User: A tryptophan on a strand, next to two helices, marks this site on a Bacteroidaceae toxin of the type II toxin-antitoxin RelE/ParE family.

The target sequence is MERKVEWTEAVLLEMREIFEFYDERNGTSKYSESLFRQIIVSINRIAINPLLGHMTEYPHVRYVVVIPNYSVFYYFADDVITVLVLWDNRRNPVRLTYILHDSDPMYLCEDLETYK

The starting 69-residue minibinder is MPSKSSRAAERRAKERESAKRLLPLFEELRDKYFGELEKKPPAELSENRRIALRAVRKEIRRLTKIINQ

Modelled complex:
Amino acid sequence: MERKVEWTEAVLLEMREIFEFYDERNGTSKYSESLFRQIIVSINRIAINPLLGHMTEYPHVRYVVVIPNYSVFYYFADDVITVLVLWDNRRNPVRLTYILHDSDPMYLCEDLETYK
Amino acid sequence: MPSKSSRAAERRAKERESAKRLLPLFEELRDKYFGELEKKPPAELSENRRIALRAVRKEIRRLTKIINQ
């Protein structure tokens, strides 16, 4: 019922950078702690219902909005959820395409030769 | 106006306070999502899992050093 969740180094580093940015700007960790909590709540919901997230153009890649400014992109296959990107919805979306292309496990699995 | 030395000390104090608040978050993440992986031999872990486990451990060590400086 509850699926296994795998984190990526990229997301761990992104969370650290975001939390440090807000802690420095705000002089308190309240926003970072709240954002962390909402990320975990979202991941727990996905672990129970992996199809909850919106589909993307990338196979098996979905996202949920955690709070208005932040979305979590994840890959779901074989009953395993891989957390790919914690995305700031205010950033240039071209960067998201680049990040998802590099992080997509299916990038090389769209084997140029095997479909025939 | 505070001196450069006083500003550096204030900056380190703010950095320590932030680290004190952030460390439990990464420890919780490690305990919740990496606890079973820590029990397995490295050879049984996929490359992504090894890299991610190493990353969360590194972050916890980094925050701990900041708190203790």

How do they meet?

Expert: That tryptophan, target W7, touches L29, Y33 and F34 of the binder's first helix, which also lies against target F19, F36 and I40. The binder's second helix meets target E6, T8, E9, R16 and E20. All structures and binding effects here are computed rather than measured, and may be mistaken.

User: Take the start as the incumbent, the best design so far, from which each mutant is made and against which it is judged. What affinity change is expected from R21→F, E28→D, Y33→L and R62→A?

Expert: A large decrease. In the incumbent, Y33 nestles against target V5, W7, I40 and I43 and hydrogen-bonds to N44, while E28 and R62 form salt bridges with target R37 and E20. Shortening all three could weaken these links, but the mutant cannot be placed reliably, so the cause is uncertain.

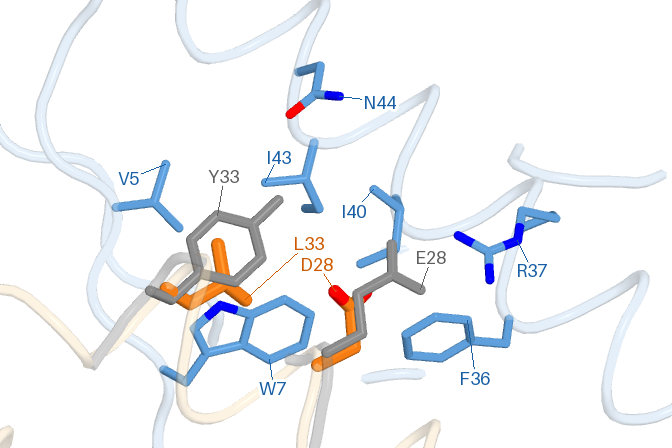
Y33→L and E28→D overlaid on the earlier pose near target W7, R37 and N44, with old side chains gray, new ones orange and target residues blue. In every panel, a dashed line is a polar contact in that particular model; the text follows the consensus of the predictions, so the two can differ.

User: Suppose F26→W and K32→Q are present. Is this a poorer binder?

Expert: No, it is predicted to be about as good, so the incumbent stays. On the first helix, F26 touches target R16 and F19, and the larger tryptophan adds L12, M15 and F36. Binder position 32 trades packing against target I40 for a hydrogen bond to N44. Contacts lost between binder S18 and target D23, and binder L22 and target F19, may offset the gains.

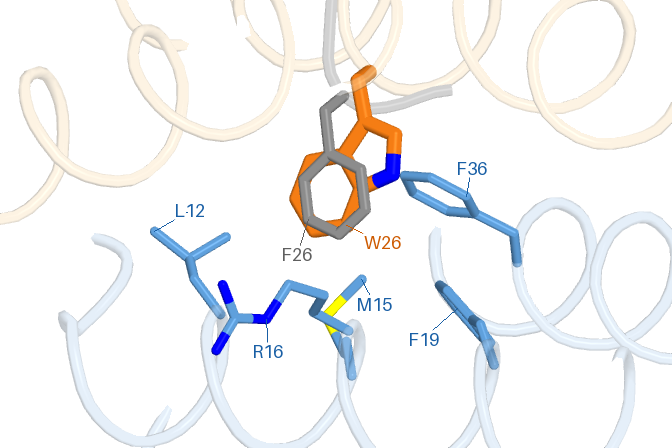
F26→W among target L12, M15, R16, F19 and F36.

User: How do R11→N, L22→I, E28→D and N48→Y affect the favourability of binding?

Expert: It goes down in the prediction. The binder sits differently: position 22 moves from target F19 to E9, and position 48 leaves the backbone of target W7 for R37, Q38 and V41. The salt bridge from binder position 28 also disappears. No single mutation can be blamed.

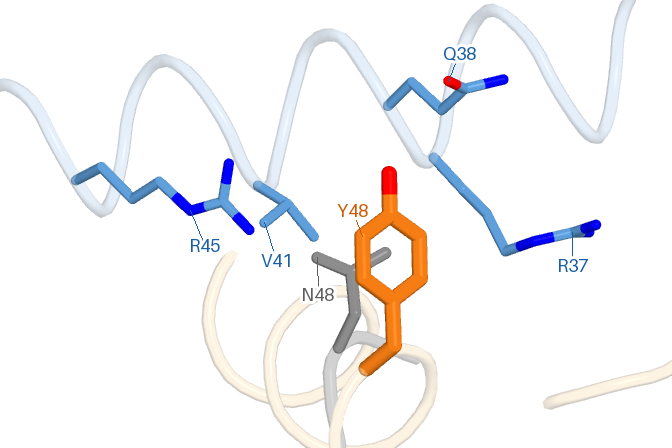
N48→Y near target R37, Q38 and V41, with the designs superimposed.

User: What's the verdict on F26→M with Y33→I?

Expert: Unfavourable, with much weaker predicted binding. The binder shifts, putting M26 against target W7 and L12, and I33 against target E33 and F36. Removing two aromatic rings plausibly takes away shapes that hold the first helix in place.

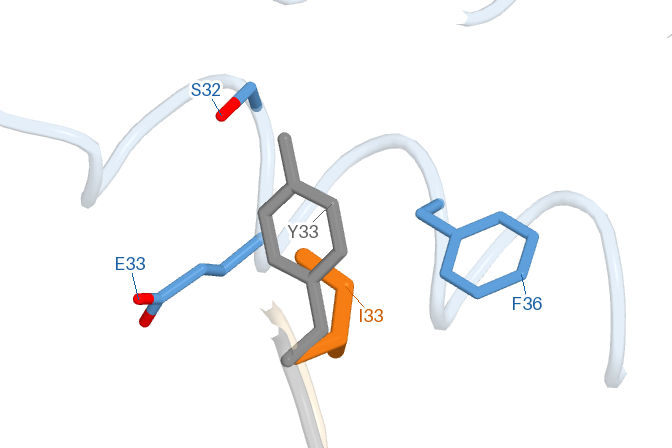
Y33→I near target S32, E33 and F36, with the designs superimposed.

User: Is binding better after R11→N, L22→M, L29→H and A52→G, or not?

Expert: It is predicted to be far worse. No dependable arrangement emerges. Binder L29 ordinarily lies against target W7, L12 and F36, a greasy patch that may suit polar histidine poorly. Glycine also removes the methyl group touching target T8 and could loosen the second helix.

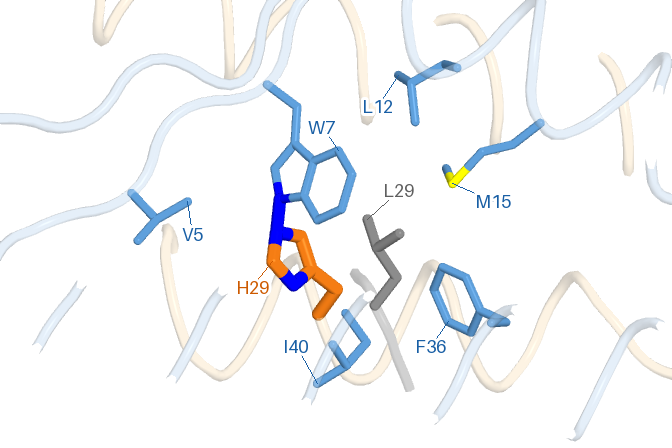
L29→H beside target W7, L12 and F36.

User: Are E28→I and R62→Q tolerated without loss of affinity?

Expert: Yes, with predicted affinity about unchanged, though they are not kept. Binder I28 touches target F36 instead of pairing with R37, and Q62 hydrogen-bonds to target R16 instead of pairing with E20. Either those salt bridges matter little, or the new contacts and reduced repulsion near R16 compensate.

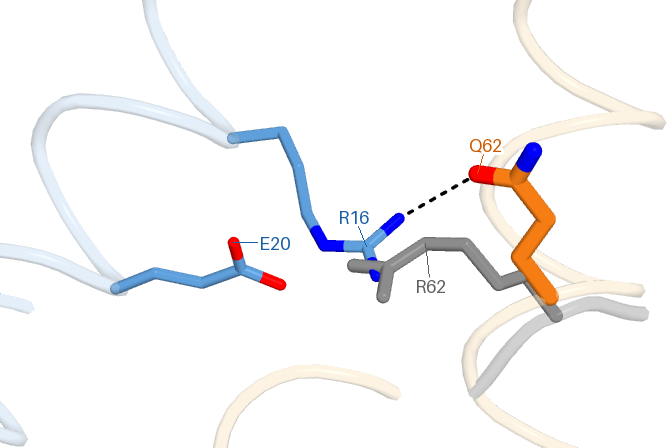
R62→Q with target R16 and E20.

User: What should happen to affinity with L22→Y, L25→E, K32→R and V56→L?

Expert: A steep drop is predicted. The mutant has no trustworthy placement to explain it. One suspect is position 25, where leucine rests against target E33 and F36: glutamate would bring negative charge beside an acid and an aromatic ring. The other mutations may contribute too.

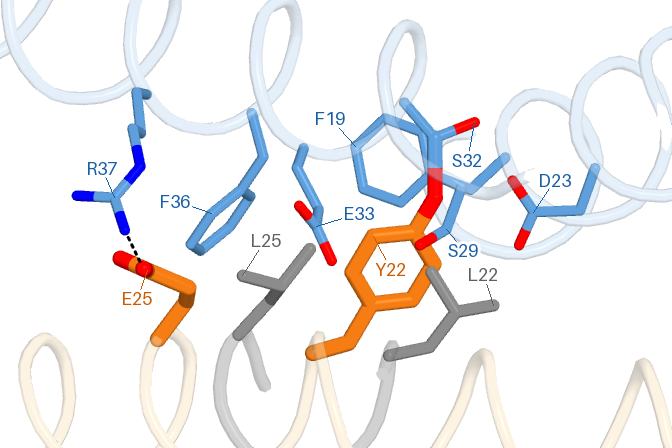
L22→Y and L25→E near target F19, E33 and F36.

User: Suppose the binder carries R11→Q, R21→I, L25→N and E28→G. Does it bind more poorly?

Expert: Yes, far more poorly, by prediction. Its position on the target is unresolved. The incumbent's R21, L25 and E28 line one helix face, meeting target S29, E33, F36 and R37. Asparagine offers less hydrophobic surface than leucine, and both it and glycine may destabilise that helix.

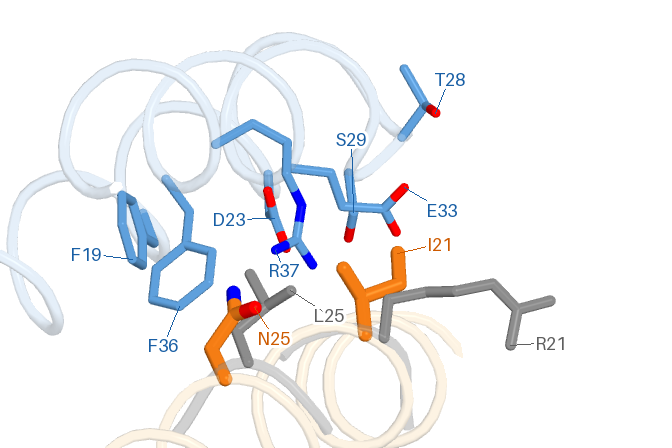
L25→N and R21→I overlaid on the earlier pose near target S29, E33 and F36.

User: How does the favourability of binding respond to L22→I, Y33→F, A55→P and E59→D?

Expert: The computed favourability falls sharply. The binder rearranges, with F33 against target F19, S32, E33 and F36, and position 59 moving from target R16 to W7. Phenylalanine lacks tyrosine's hydrogen-bonding hydroxyl, and proline could kink the second helix, but their effects cannot be separated.

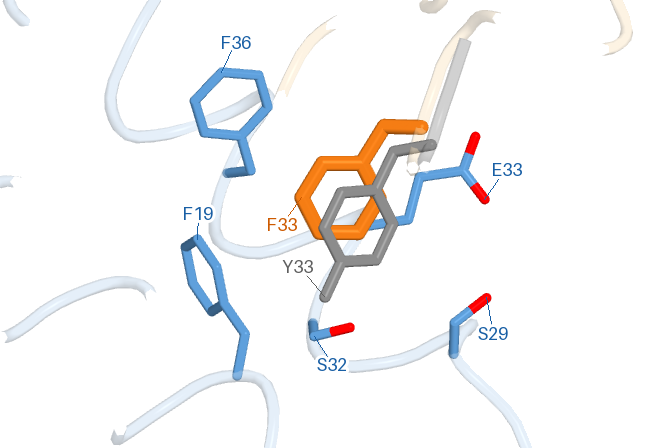
Y33→F near target F19, S32, E33 and F36, with the designs superimposed.

User: What's the verdict on L22→H plus Y33→R?

Expert: Strongly unfavourable for predicted binding. The complex is too uncertain to give new contacts. Binder L22 covers target F19, and Y33 covers the hydrophobic cluster around target W7, so a polar ring and a charged side chain probably match these surfaces badly.

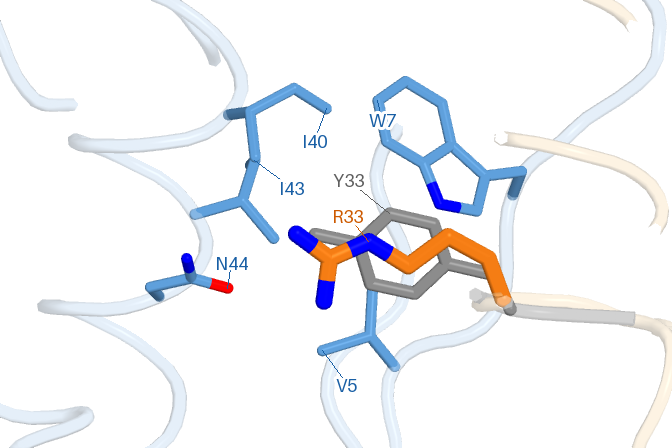
Y33→R overlaid on the earlier pose near target V5, W7, I40, I43 and N44.

User: Is binding better with F26→M and Y33→L?

Expert: No, it is expected to be much worse. In an altered arrangement, M26 meets target W7 and L12, while L33 meets target F19, S32 and F36. Leucine fares much as isoleucine does, but both come with F26→M, so position 33 is not isolated.

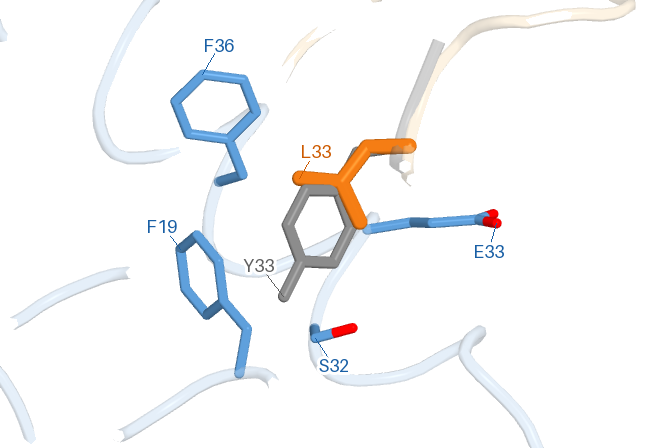
Y33→L near target F19, S32 and F36, with the designs superimposed.

User: Can the binder take N48→Q and R49→Q without losing affinity?

Expert: Yes, and predicted affinity even improves, making this mutant the incumbent. On the second helix, position 48 gives up its hydrogen bond to the backbone of target W7 and has no consistent partner here. Position 49 swaps a salt bridge with target E6 for a hydrogen bond. These contacts do not explain the gain.

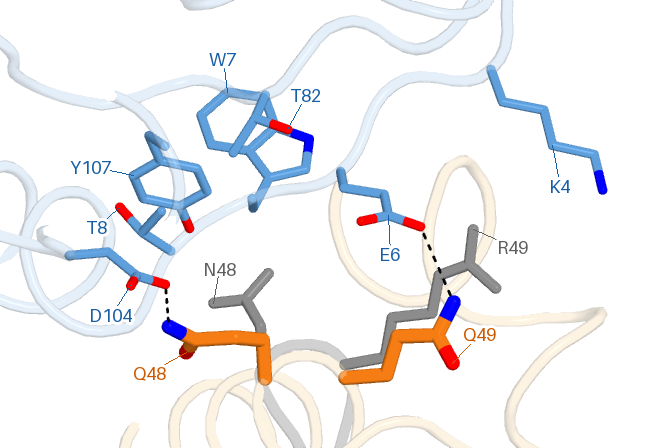
N48→Q and R49→Q near target E6, W7 and T8.

User: What affinity change is expected on adding K4→P, S18→I, F26→W and I51→A?

Expert: An increase, and all four join the incumbent. Binder I18 loses serine's hydrogen bond to target D23 but lies against D23, T28 and S29. W26 keeps the phenylalanine's current partners, target M15, R16 and F19, and adds L12 and F36. Binder A51 still touches target E9, and P4 makes no lasting contact. Broader packing may explain the gain, but tryptophan cannot take sole credit, especially as it brings no improvement alongside K32→Q.

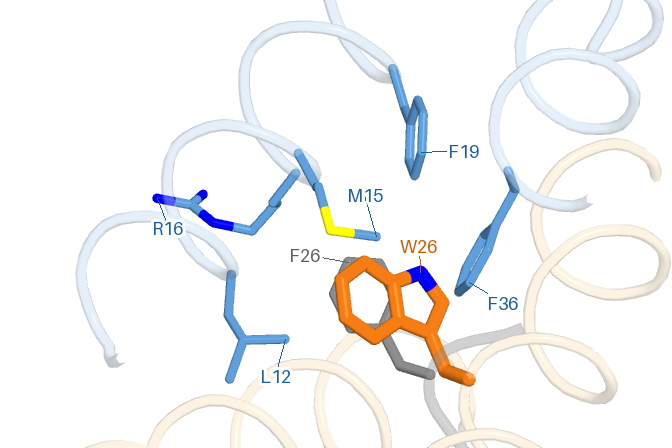
F26→W with target L12, M15, R16, F19 and F36.

User: Suppose L25→I and F34→V are introduced. Is the binder poorer?

Expert: Yes, much poorer in the prediction. Binder I25 keeps target E33 and F36 but loses R37, and the small V34 no longer reaches target W7. Binder W26 also loses target M15 and F36. Both new side chains branch near the backbone, which may suit this helix and its packing less well.

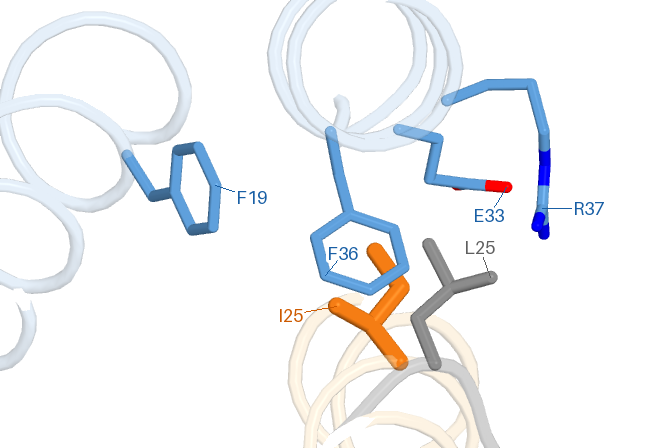
L25→I beside target F19, E33, F36 and R37.

User: How is the favourability of binding affected by R21→Q and A55→I?

Expert: It is essentially unaffected as modelled, so neither is kept. Binder Q21 still touches target E33, without arginine's salt bridge. On the second helix, I55 extends alanine's contact with target L12 to E9 and L13. The effects could cancel, or both could be small.

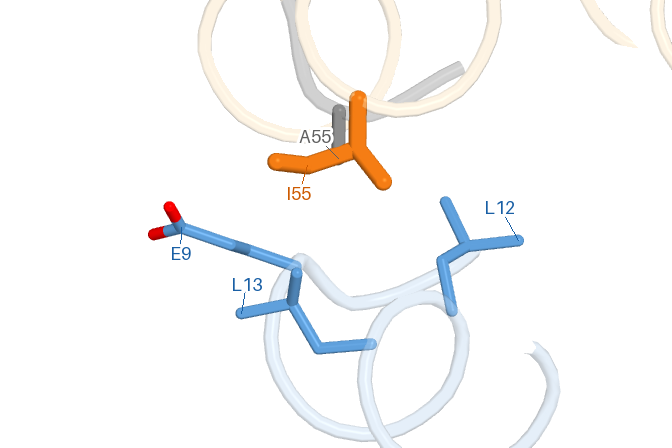
A55→I beside target E9, L12 and L13.

User: What's the verdict on K14→Y with L25→R?

Expert: Unfavourable, with weaker binding expected. Binder position 14 exchanges contact with target G27 for hydrogen bonding to the backbone of D23 and E24. R25 keeps only target F36, losing E33 and R37, while binder I18 and L22 lose target T28 and S29, respectively. Poorer packing along the first helix may outweigh the new bonding.

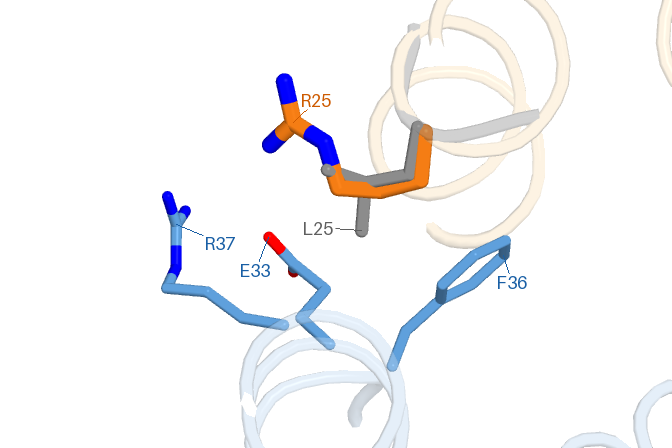
L25→R with target E33, F36 and R37.

User: Is binding better after K14→Q and R21→K, or not?

Expert: Not better; it is predicted to be about unchanged, and the incumbent stands. Binder Q14 still touches target G27, and K21 touches target E33 without the salt bridge. As with glutamine at 21, this suggests the bridge is dispensable.

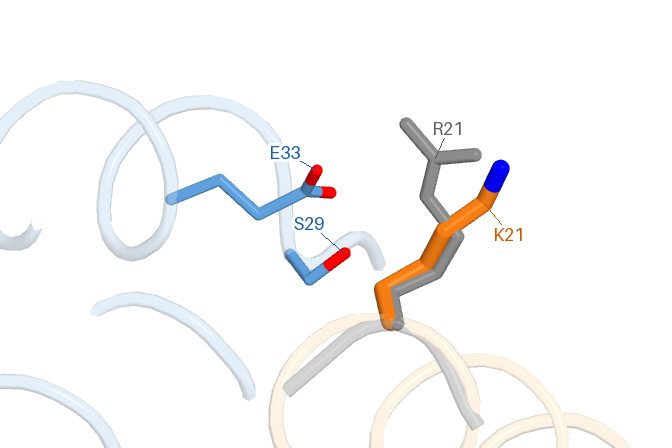
R21→K near target S29 and E33.

User: Are K14→I and A51→V tolerated without loss of affinity?

Expert: Yes, with much the same computed affinity, so the incumbent remains. Binder I14 retains target G27, and V51 retains target E9. The added hydrophobic surface finds no new partner, which may be why little changes.

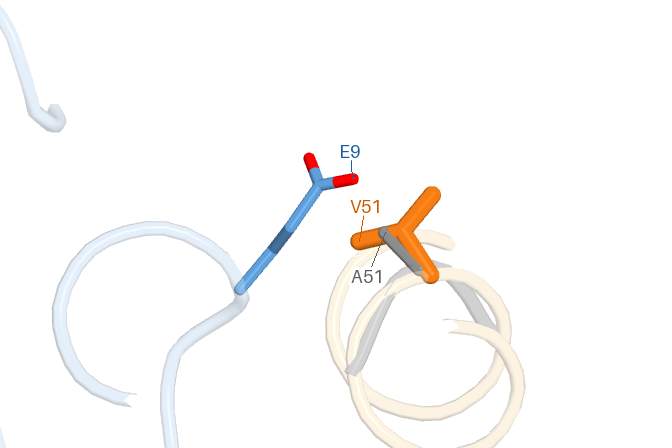
A51→V beside target E9.

User: Which design comes out best overall?

Expert: The one carrying K4→P, S18→I, F26→W, N48→Q, R49→Q and I51→A. It is predicted to bind better than the start, with a confidently modelled interface.

Its sequence is MPSPSSRAAERRAKEREIAKRLLPLWEELRDKYFGELEKKPPAELSEQQRAALRAVRKEIRRLTKIINQ

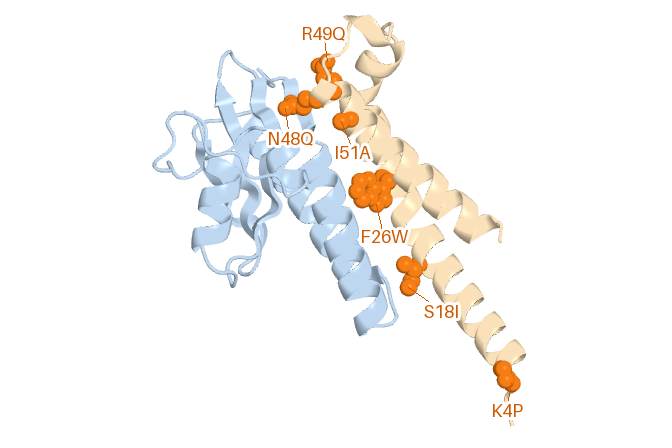
The whole final complex, with the target pale blue, the binder pale orange and side chains that differ from the start as orange spheres.

User: What does this target want from a binder?

Expert: The predictions favour a continuous hydrophobic face on the first helix, although grouped mutations leave each residue's role an inference. Binder Y33 and F34 bring aromatic rings to target W7, with the tyrosine also hydrogen-bonding to N44. Leucines at binder 25 and 29 cover target F36, and an aromatic at 26 covers target R16 and F19. The best design has tryptophan there, with I18 and L22 extending the face toward target S29.

On the second helix, the predictions favour the glutamine pair at 48 and 49, near target E6. Binder positions 14, 21, 51 and 55 accept some variety, and the salt bridges from 21, 28 and 62 appear replaceable.

They disfavour combinations that put polar or charged residues at binder 25 or 29, remove the rings at 26 or 34, replace Y33, or introduce glycine or proline into the contacting stretches of helix.